Fitting a nanobody to a strand and its neighboring helices

A protein surface made of a strand beside helices poses a mixed chemical problem. Exposed backbone needs hydrogen-bond partners, polar side chains need something to replace the water they lose, and oily patches need a cover of the right shape. Here that surface belongs to 3-isopropylmalate dehydratase from Bacteroidota, possibly just one domain of it, and the binder is a nanobody. All structures and binding effects described here are computed, not measured.

Target sequence: MYVRDLNGQQIEVTNLDQAIKQTGLFKEYSHKDESFSEFDKKQKAYWADMYEKLVALKERLSPH

Starting nanobody: QVQLQESGGGLVQPGGSLRLSCTASESIFNYDIMGWYRQISGKERELVARIIIDSGTIDYSDSVKGRFTITRDNTKNTVYLQMNSLKRGDTAVYYCNAHKQRYFLKSAIWGQGTQVTVSS

The predicted pose of the binder on its target:
């Protein structure tokens, strides 16, 4: 299973359910120190995009 | 799409120095390992130096120990290779490399390469 990330790289998904869980947790991560605010914004965008793609992949693969 | 941008290659005499730069288009904290490989003409690509991003552990090939130093600037998402005491045998195309292998996601990411030529 593969998804293309926000930068256009092919990423192998080795465990879809765990990847959804882990990226879902990490996309909400923020540093308490305000000097990281631009870093946190970019990280949130990257991992939110990945999370949405993984969820969409799971929906395509779900048995009915 | 270029995700790793290399620079700093060139022509240098034996005993000279160069510094290579590799700038990532995303946070280097998204990677588990970053490093430098080289391809000497007619040979397979070989490890030069690598750094494990989380621990800061660094590994050098025996052929470059004591002459090359890998460093990073986390605020610029950049990894460097300082190459000192260069020899003709160091002539190669140098590639930046990064591995993603966390959150059950895997990839290997390569730069385009930068030529280093050591010649008198």
């Amino acid at each position: 299973m593969y998804v293309r990330d926000l930068n256009g790289q092919q990423i192998e998904v080795t465990n879809l359910d765990q990847a959804i869980k882990q990226t879902g947790l990490f996309k909400e991560y923020s540093h308490k120190d305000e000097s990281f605010s631009e870093f946190d914004k970019k990280q949130k965008a990257y991992w939110a995009d990945m999370y949405e793609k993984l969820v969409a992949l799971k929906e395509r693969l779900s048995p009915h | 799409q270029v995700q790793l941008q290399e620079s700093g290659g060139g022509l240098v005499q034996p005993g000279g120095s160069l510094r290579l730069s590799c700038t990532a288009s995303e946070s280097i904290f998204n990677y588990d390992i970053m490093g430098w490989y080289r391809q000497i003409s007619g040979k397979e690509r070989e490890l030069v130096a690598r750094i494990i991003i989380d621990s800061g552990t660094i590994d050098y090939s025996d052929s470059v120990k004591g002459r090359f130093t890998i460093t990073r600037d986390n605020t610029k998402n950049t990894v460097y290779l300082q190459m000192n005491s260069l020899k003709r045998g160091d002539t190669a195309v140098y590639y930046c490399n990064a591995h993603k292998q966390r959150y059950f996601l895997k990839s290997a990411i390569w730069g385009q390469g930068t030529q280093v030529t050591v010649s008198s």

Residues are numbered sequentially along each chain, without an antibody numbering scheme. The site includes a target strand running from Q9 to V13, the loop residues T14 and N15, and helical residues such as Q22, F26 and W47. The nanobody meets it mostly through its CDR3 loop, with some help from CDR1. Each mutant is made from the best design so far, called the baseline, and compared with it.

S27->R, F104->T, L105->W and S107->Y in the binder are predicted to weaken binding. In the baseline, F104 lies against target N15, Q18, A19 and Q22, while L105 nestles among target I11, V13, A19, M50 and L54. Both serines only graze the surface. Tryptophan may be too bulky for the leucine's place, but the mutant has no reliable modelled position to confirm that.

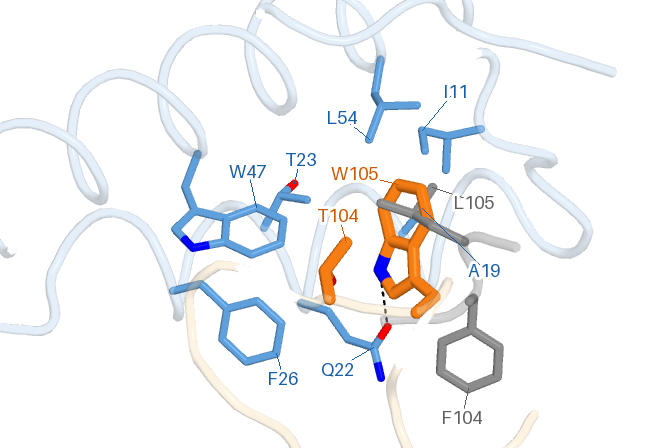
Binder L105->W and F104->T near target I11, A19 and Q22, with old side chains gray, new ones orange and target residues blue. Each close-up shows one of several predicted models, with close polar atoms joined by dashes; only those that persist from model to model count as bonds in the text.

F29->Y, N30->R, F104->L and L105->H are a probable impairment. In the baseline's CDR1, F29 rests on target F39 and N30 hydrogen-bonds to target Q43. The changes alter both and also put a polar ring at the oily 105 position. With the mutant's placement uncertain, either loop could be responsible.

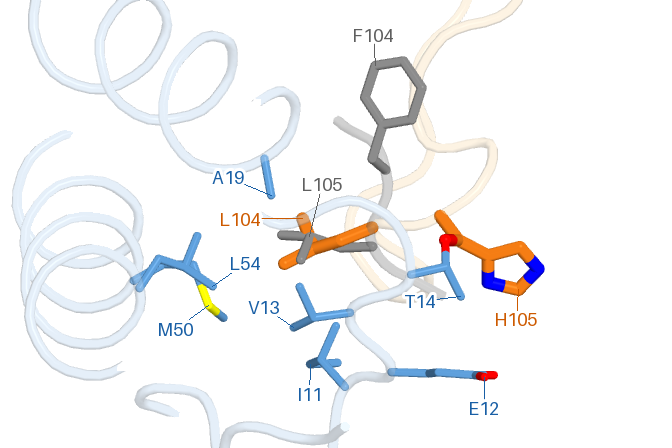
Binder F104->L and L105->H near target I11, V13, T14 and M50.

According to the prediction, F104->S and L105->S make the binder worse at holding the target. Serine could in principle keep the backbone bond from position 104 to target T14, but it offers little surface to replace the ring or the leucine. Lost packing is a reasonable inference, though the new contacts are unresolved.

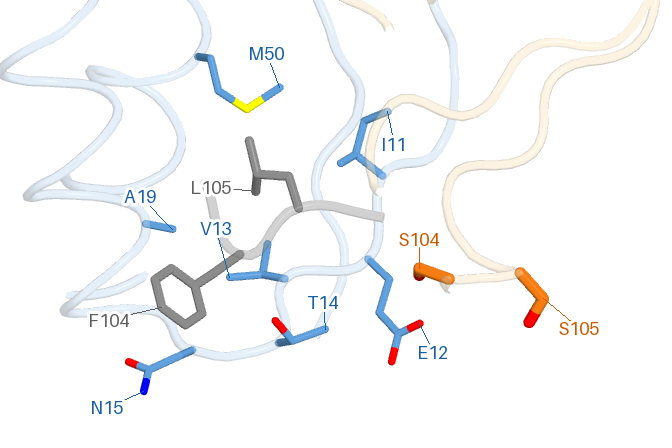
Binder F104->S and L105->S, overlaid on the baseline pose, near target I11, V13 and T14.

R102->F, F104->D, K106->I and A108->H, compared with the baseline, are predicted to enhance affinity. All lie in CDR3. R102 had no lasting partner, whereas F102 settles against the aromatic target residues F26 and W47. D104 keeps the backbone pairing with target T14 and trades packing on target Q18 and A19 for new hydrogen bonds to T14 and Q22, whose hydroxyl and amide suit a carboxylate.

Further along, I106 keeps the backbone bond to target E12 and adds packing against E12 and T14. H108, replacing an alanine with no steady contact, pairs its backbone with target Q10 and hydrogen-bonds to E12. The binder's framework residue W110 also gains a bond to target Q10. Binder K100 loses its salt bridge to target D5 and its hydrogen bond to Y46, while binder E26 no longer sits near the like charge of D5. No single change can claim the gain, and all four enter the new baseline.

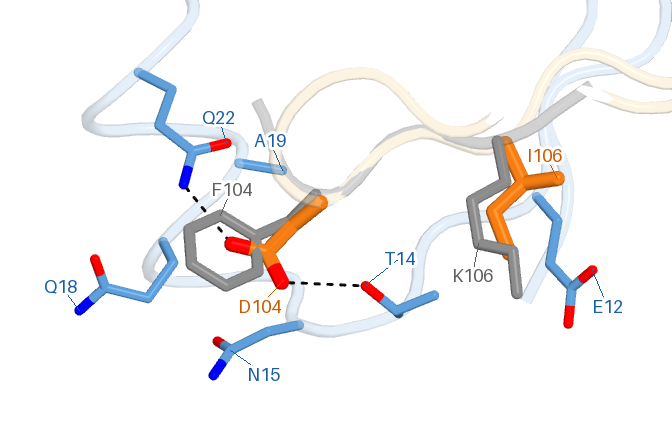
Binder F104->D and K106->I near target E12, T14, N15 and Q22.

F102->L and I109->R are predicted to weaken binding greatly. Leucine removes the flat ring that lay against target F26 and W47, and arginine adds charge at a position that now only brushes target Q9. The ring seems the larger loss, although no dependable complex emerges to show it.

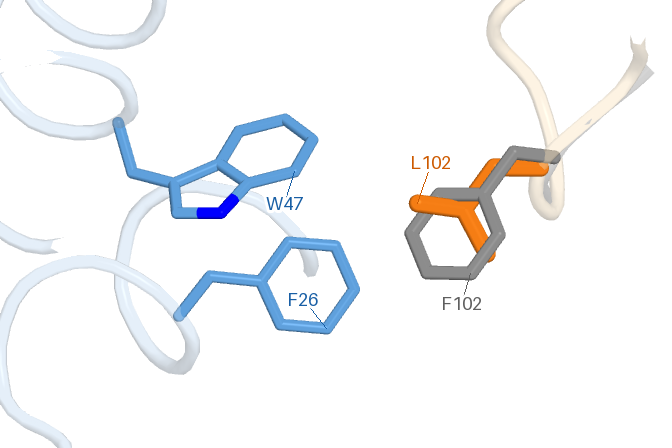
Binder F102->L near target F26 and W47.

F102->I, Y103->L, D104->M and I109->M are a probable large impairment. In the baseline, Y103 leans on target Q22 and F26, next to F102. The mutant gives up both rings along with the aspartate's polar tip, and it cannot be placed with confidence. Oily side chains alone appear not to be enough.

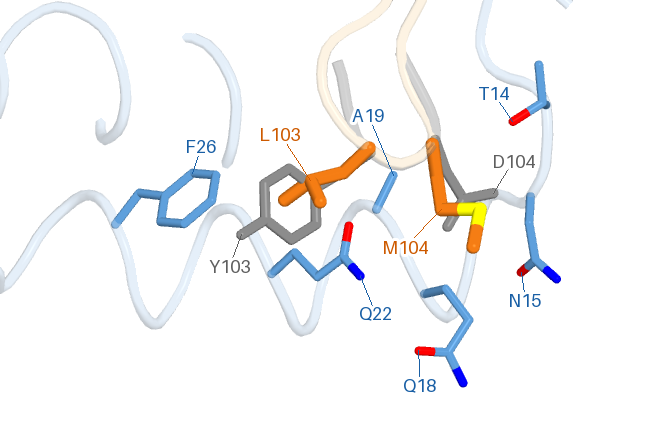
Binder D104->M and Y103->L near target T14, Q22 and F26.

In the prediction, D104->Q, I106->V, S107->D and I109->L make the binder much worse at holding the target. Glutamine is longer than aspartate and neutral, valine offers less surface to target E12 and T14, and D107 brings a charge next to the target strand. Any of these might hurt, and the mutant's geometry is too uncertain to say which.

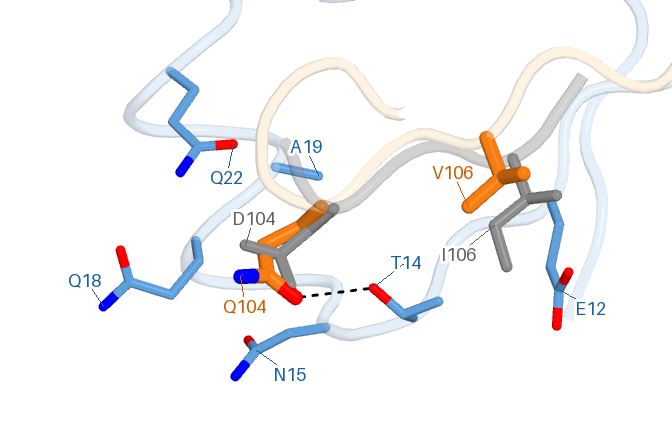
Binder D104->Q and I106->V near target E12, T14 and Q22.

F102->Y, D104->E, S107->P and H108->N are expected to reduce affinity sharply relative to the baseline. The first two look conservative, adding only a hydroxyl and a methylene. Proline, however, constrains the chain between the residues that pair with target E12 and Q10. It could disrupt that pairing, though no trustworthy structure supports the idea.

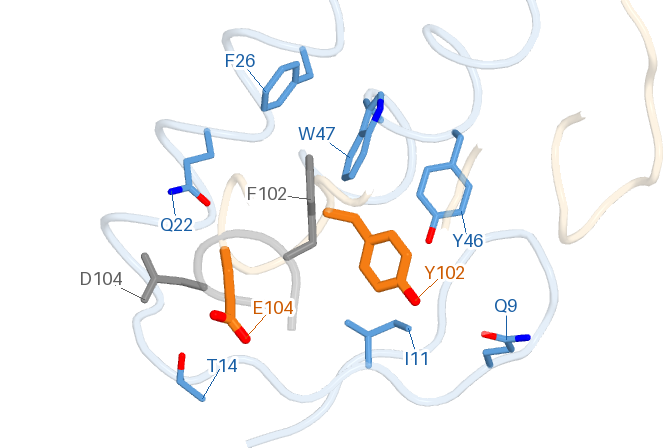
Binder D104->E and F102->Y near target T14, Q22, F26 and W47.

Y103->H, D104->G, L105->S and S107->R greatly weaken predicted binding. In this baseline, L105 touches target I11, V13 and W47, spanning strand and helix. Serine and glycine strip most of the side-chain material from the middle of the binding segment, which may explain why the mutant finds no clear position.

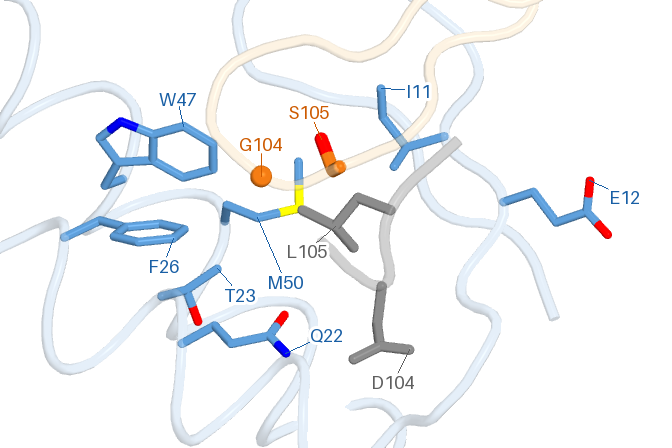
Binder D104->G and L105->S, overlaid on the baseline pose, near target I11, Q22 and W47.

D104->L, L105->W, H108->S and I109->L amount to a probable major setback. Leucine's side chain cannot hydrogen-bond to target T14 or Q22, tryptophan needs more room beside target I11 and V13, and serine may fall short of target E12. These readings rest on the baseline's contacts, since the mutant's are unclear.

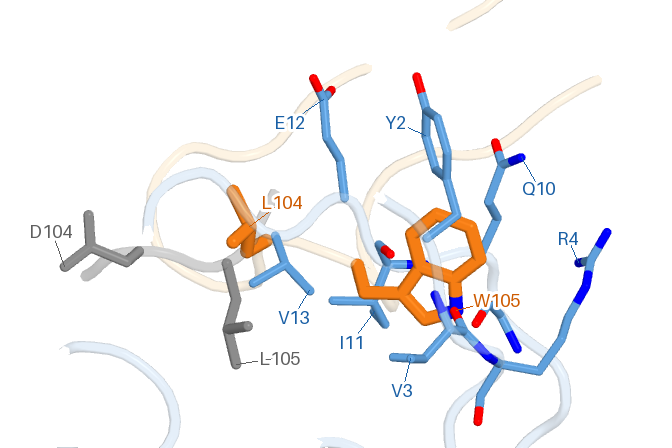
Binder D104->L and L105->W, overlaid on the baseline pose, near target I11, E12 and V13.

As modelled, L105->I and H108->F make the binder far worse at holding the target. Isoleucine is as oily as leucine but branches closer to the backbone, and phenylalanine lacks the ring nitrogens that let histidine bond to target E12. Shape at 105, polarity at 108 or both may matter. No convincing bound arrangement separates them.

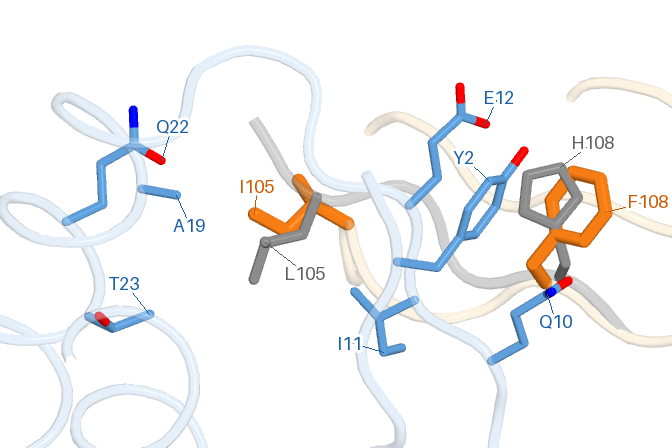
Binder L105->I and H108->F, overlaid on the baseline pose, near target Q10, I11 and E12.

D104->A and L105->Q, set against the baseline, are predicted to reduce affinity steeply. They reverse the local chemistry, putting a nonpolar stub where the baseline faces target T14 and Q22 and an amide where it faces target I11 and V13. That mismatch is a plausible cause, though the mutant's placement is unsettled.

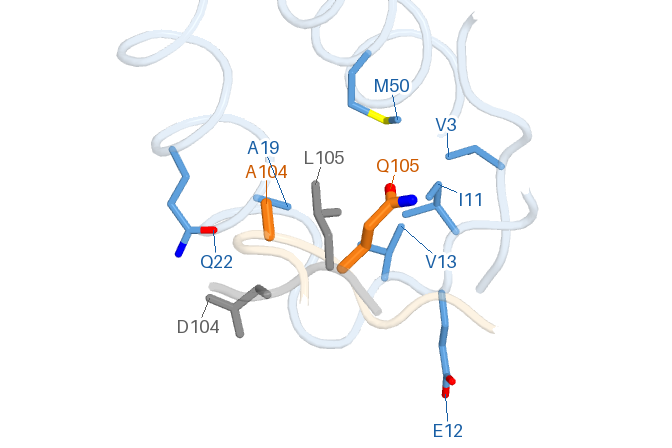
Binder D104->A and L105->Q, overlaid on the baseline pose, near target I11, V13 and Q22.

Q101->R and S107->A are predicted to strengthen binding. Before and after, position 101 only grazes target T14, and position 107 only skims target Q9, Q10 and I11. Elsewhere, binder H108 gains packing against target Y2. These small shifts do not clearly explain the result. Both changes are carried forward.

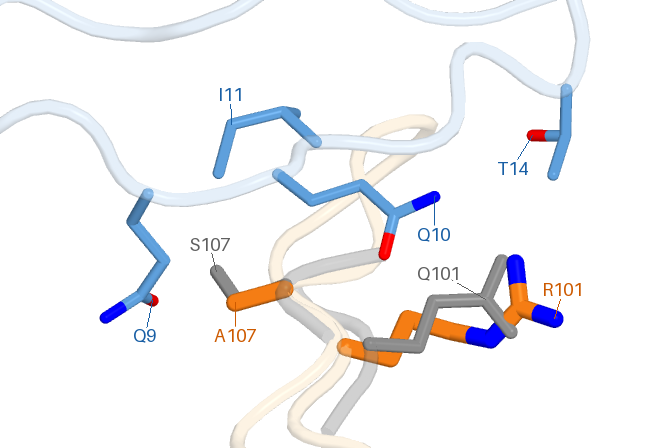
Binder S107->A and Q101->R near target Q9, Q10, I11 and T14.

D104->L and H108->S are a probable severe impairment. In the baseline, D104 bonds to target T14 and Q22, while H108 bonds to target Q10 and E12 and rests against Y2 and Q10. The changes may loosen both ends of the paired stretch at once, and the mutant has no well-defined fit.

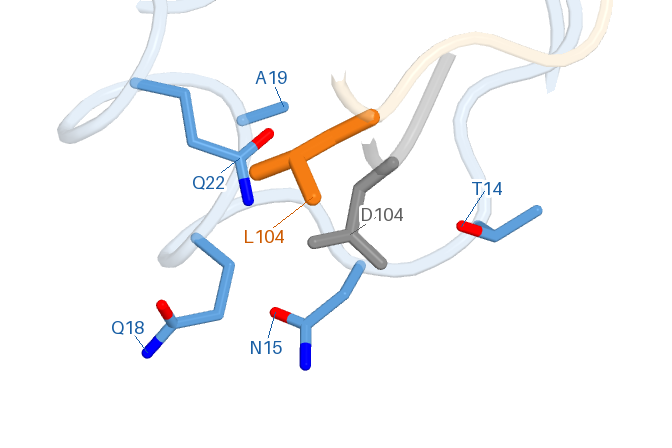
Binder D104->L, overlaid on the baseline pose, near target T14, N15 and Q22.

According to the prediction, F102->Y and I106->R leave the binder much worse at holding the target. Tyrosine adds a hydroxyl where the baseline meets target F26 and W47. Arginine might seem a good partner for target E12, but it replaces a branched side chain that packs there and favors an extended backbone. Without a credible complex, the cause stays open.

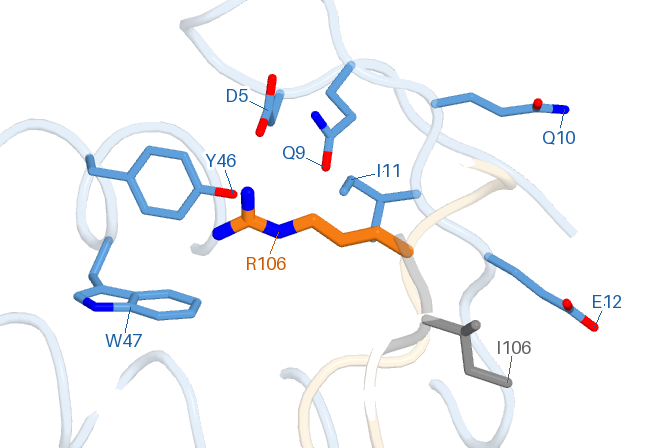
Binder I106->R, overlaid on the baseline pose, near target Q10, I11 and E12.

Y31->F and H99->Q, compared with the baseline, are predicted to enhance affinity. Neither position 31 in CDR1 nor position 99 in CDR3 has a steady target contact before or after, and binder H108 loses its packing against target Y2 and Q10. The contacts do not explain the gain, though an effect on loop shape is possible. Both changes join the baseline.

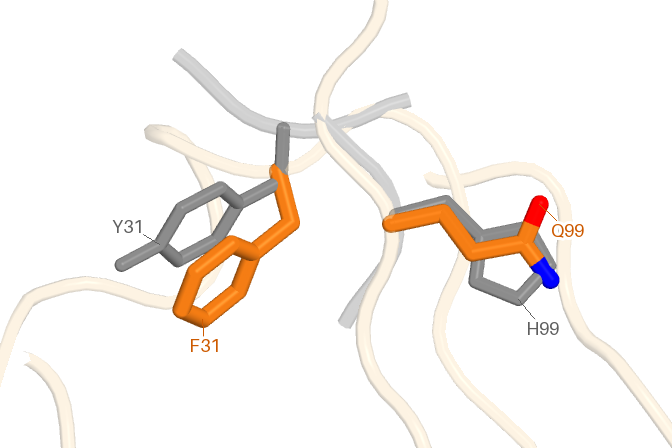
Binder Y31->F and H99->Q, with no target residue close enough to be drawn.

Y103->F, D104->T, L105->N and H108->F are computed to weaken binding greatly. Y103 gives up only its hydroxyl, but the other changes remove the carboxylate facing target Q22, the oily contact with target I11 and V13, and the polar ring facing target E12. The mutant cannot be positioned reliably, and the baseline stands.

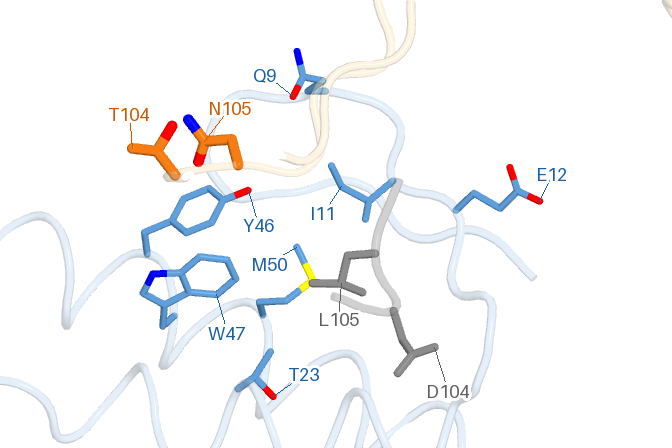
Binder D104->T and L105->N, overlaid on the baseline pose, near target I11, E12 and W47.

The best design overall carries Y31->F, H99->Q, Q101->R, R102->F, F104->D, K106->I, S107->A and A108->H. It is predicted to bind far better than the starting nanobody, with moderate confidence in the modelled interface.

Final nanobody: QVQLQESGGGLVQPGGSLRLSCTASESIFNFDIMGWYRQISGKERELVARIIIDSGTIDYSDSVKGRFTITRDNTKNTVYLQMNSLKRGDTAVYYCNAQKRFYDLIAHIWGQGTQVTVSS

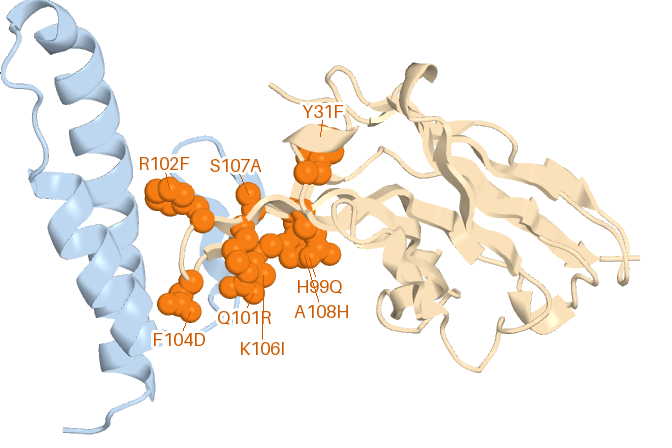
The whole final complex, with the target pale blue, the binder pale orange and side chains that differ from the start as orange spheres.

For this target, the predictions favor a CDR3 that runs alongside the strand, with the backbones of binder positions 104, 106 and 108 paired to target T14, E12 and Q10. Along that stretch they favor a short hydrogen-bond acceptor, D104, for target T14 and Q22, and an oily L105 for target I11, V13 and W47. A branched I106 covers target E12 and T14, and the polar ring of H108 bonds to E12. Binder F102 and Y103 supply aromatic rings for the helical patch of target Q22, F26 and W47. In the final model, R101 bonds to target T14, the small A107 rests on target Q9, and W110 bonds to target Q10.

The predictions disfavor mutants that trade the rings at 102 and 103 for aliphatic side chains, replace D104 or H108, or put bulk, charge or proline at 107. Every mutant that replaces L105 also fares worse, even the one with isoleucine. Because the changes always come in groups, these preferences are inferences, and what the predictions support best is the whole pattern of a paired backbone with polar and oily side chains each facing their own kind.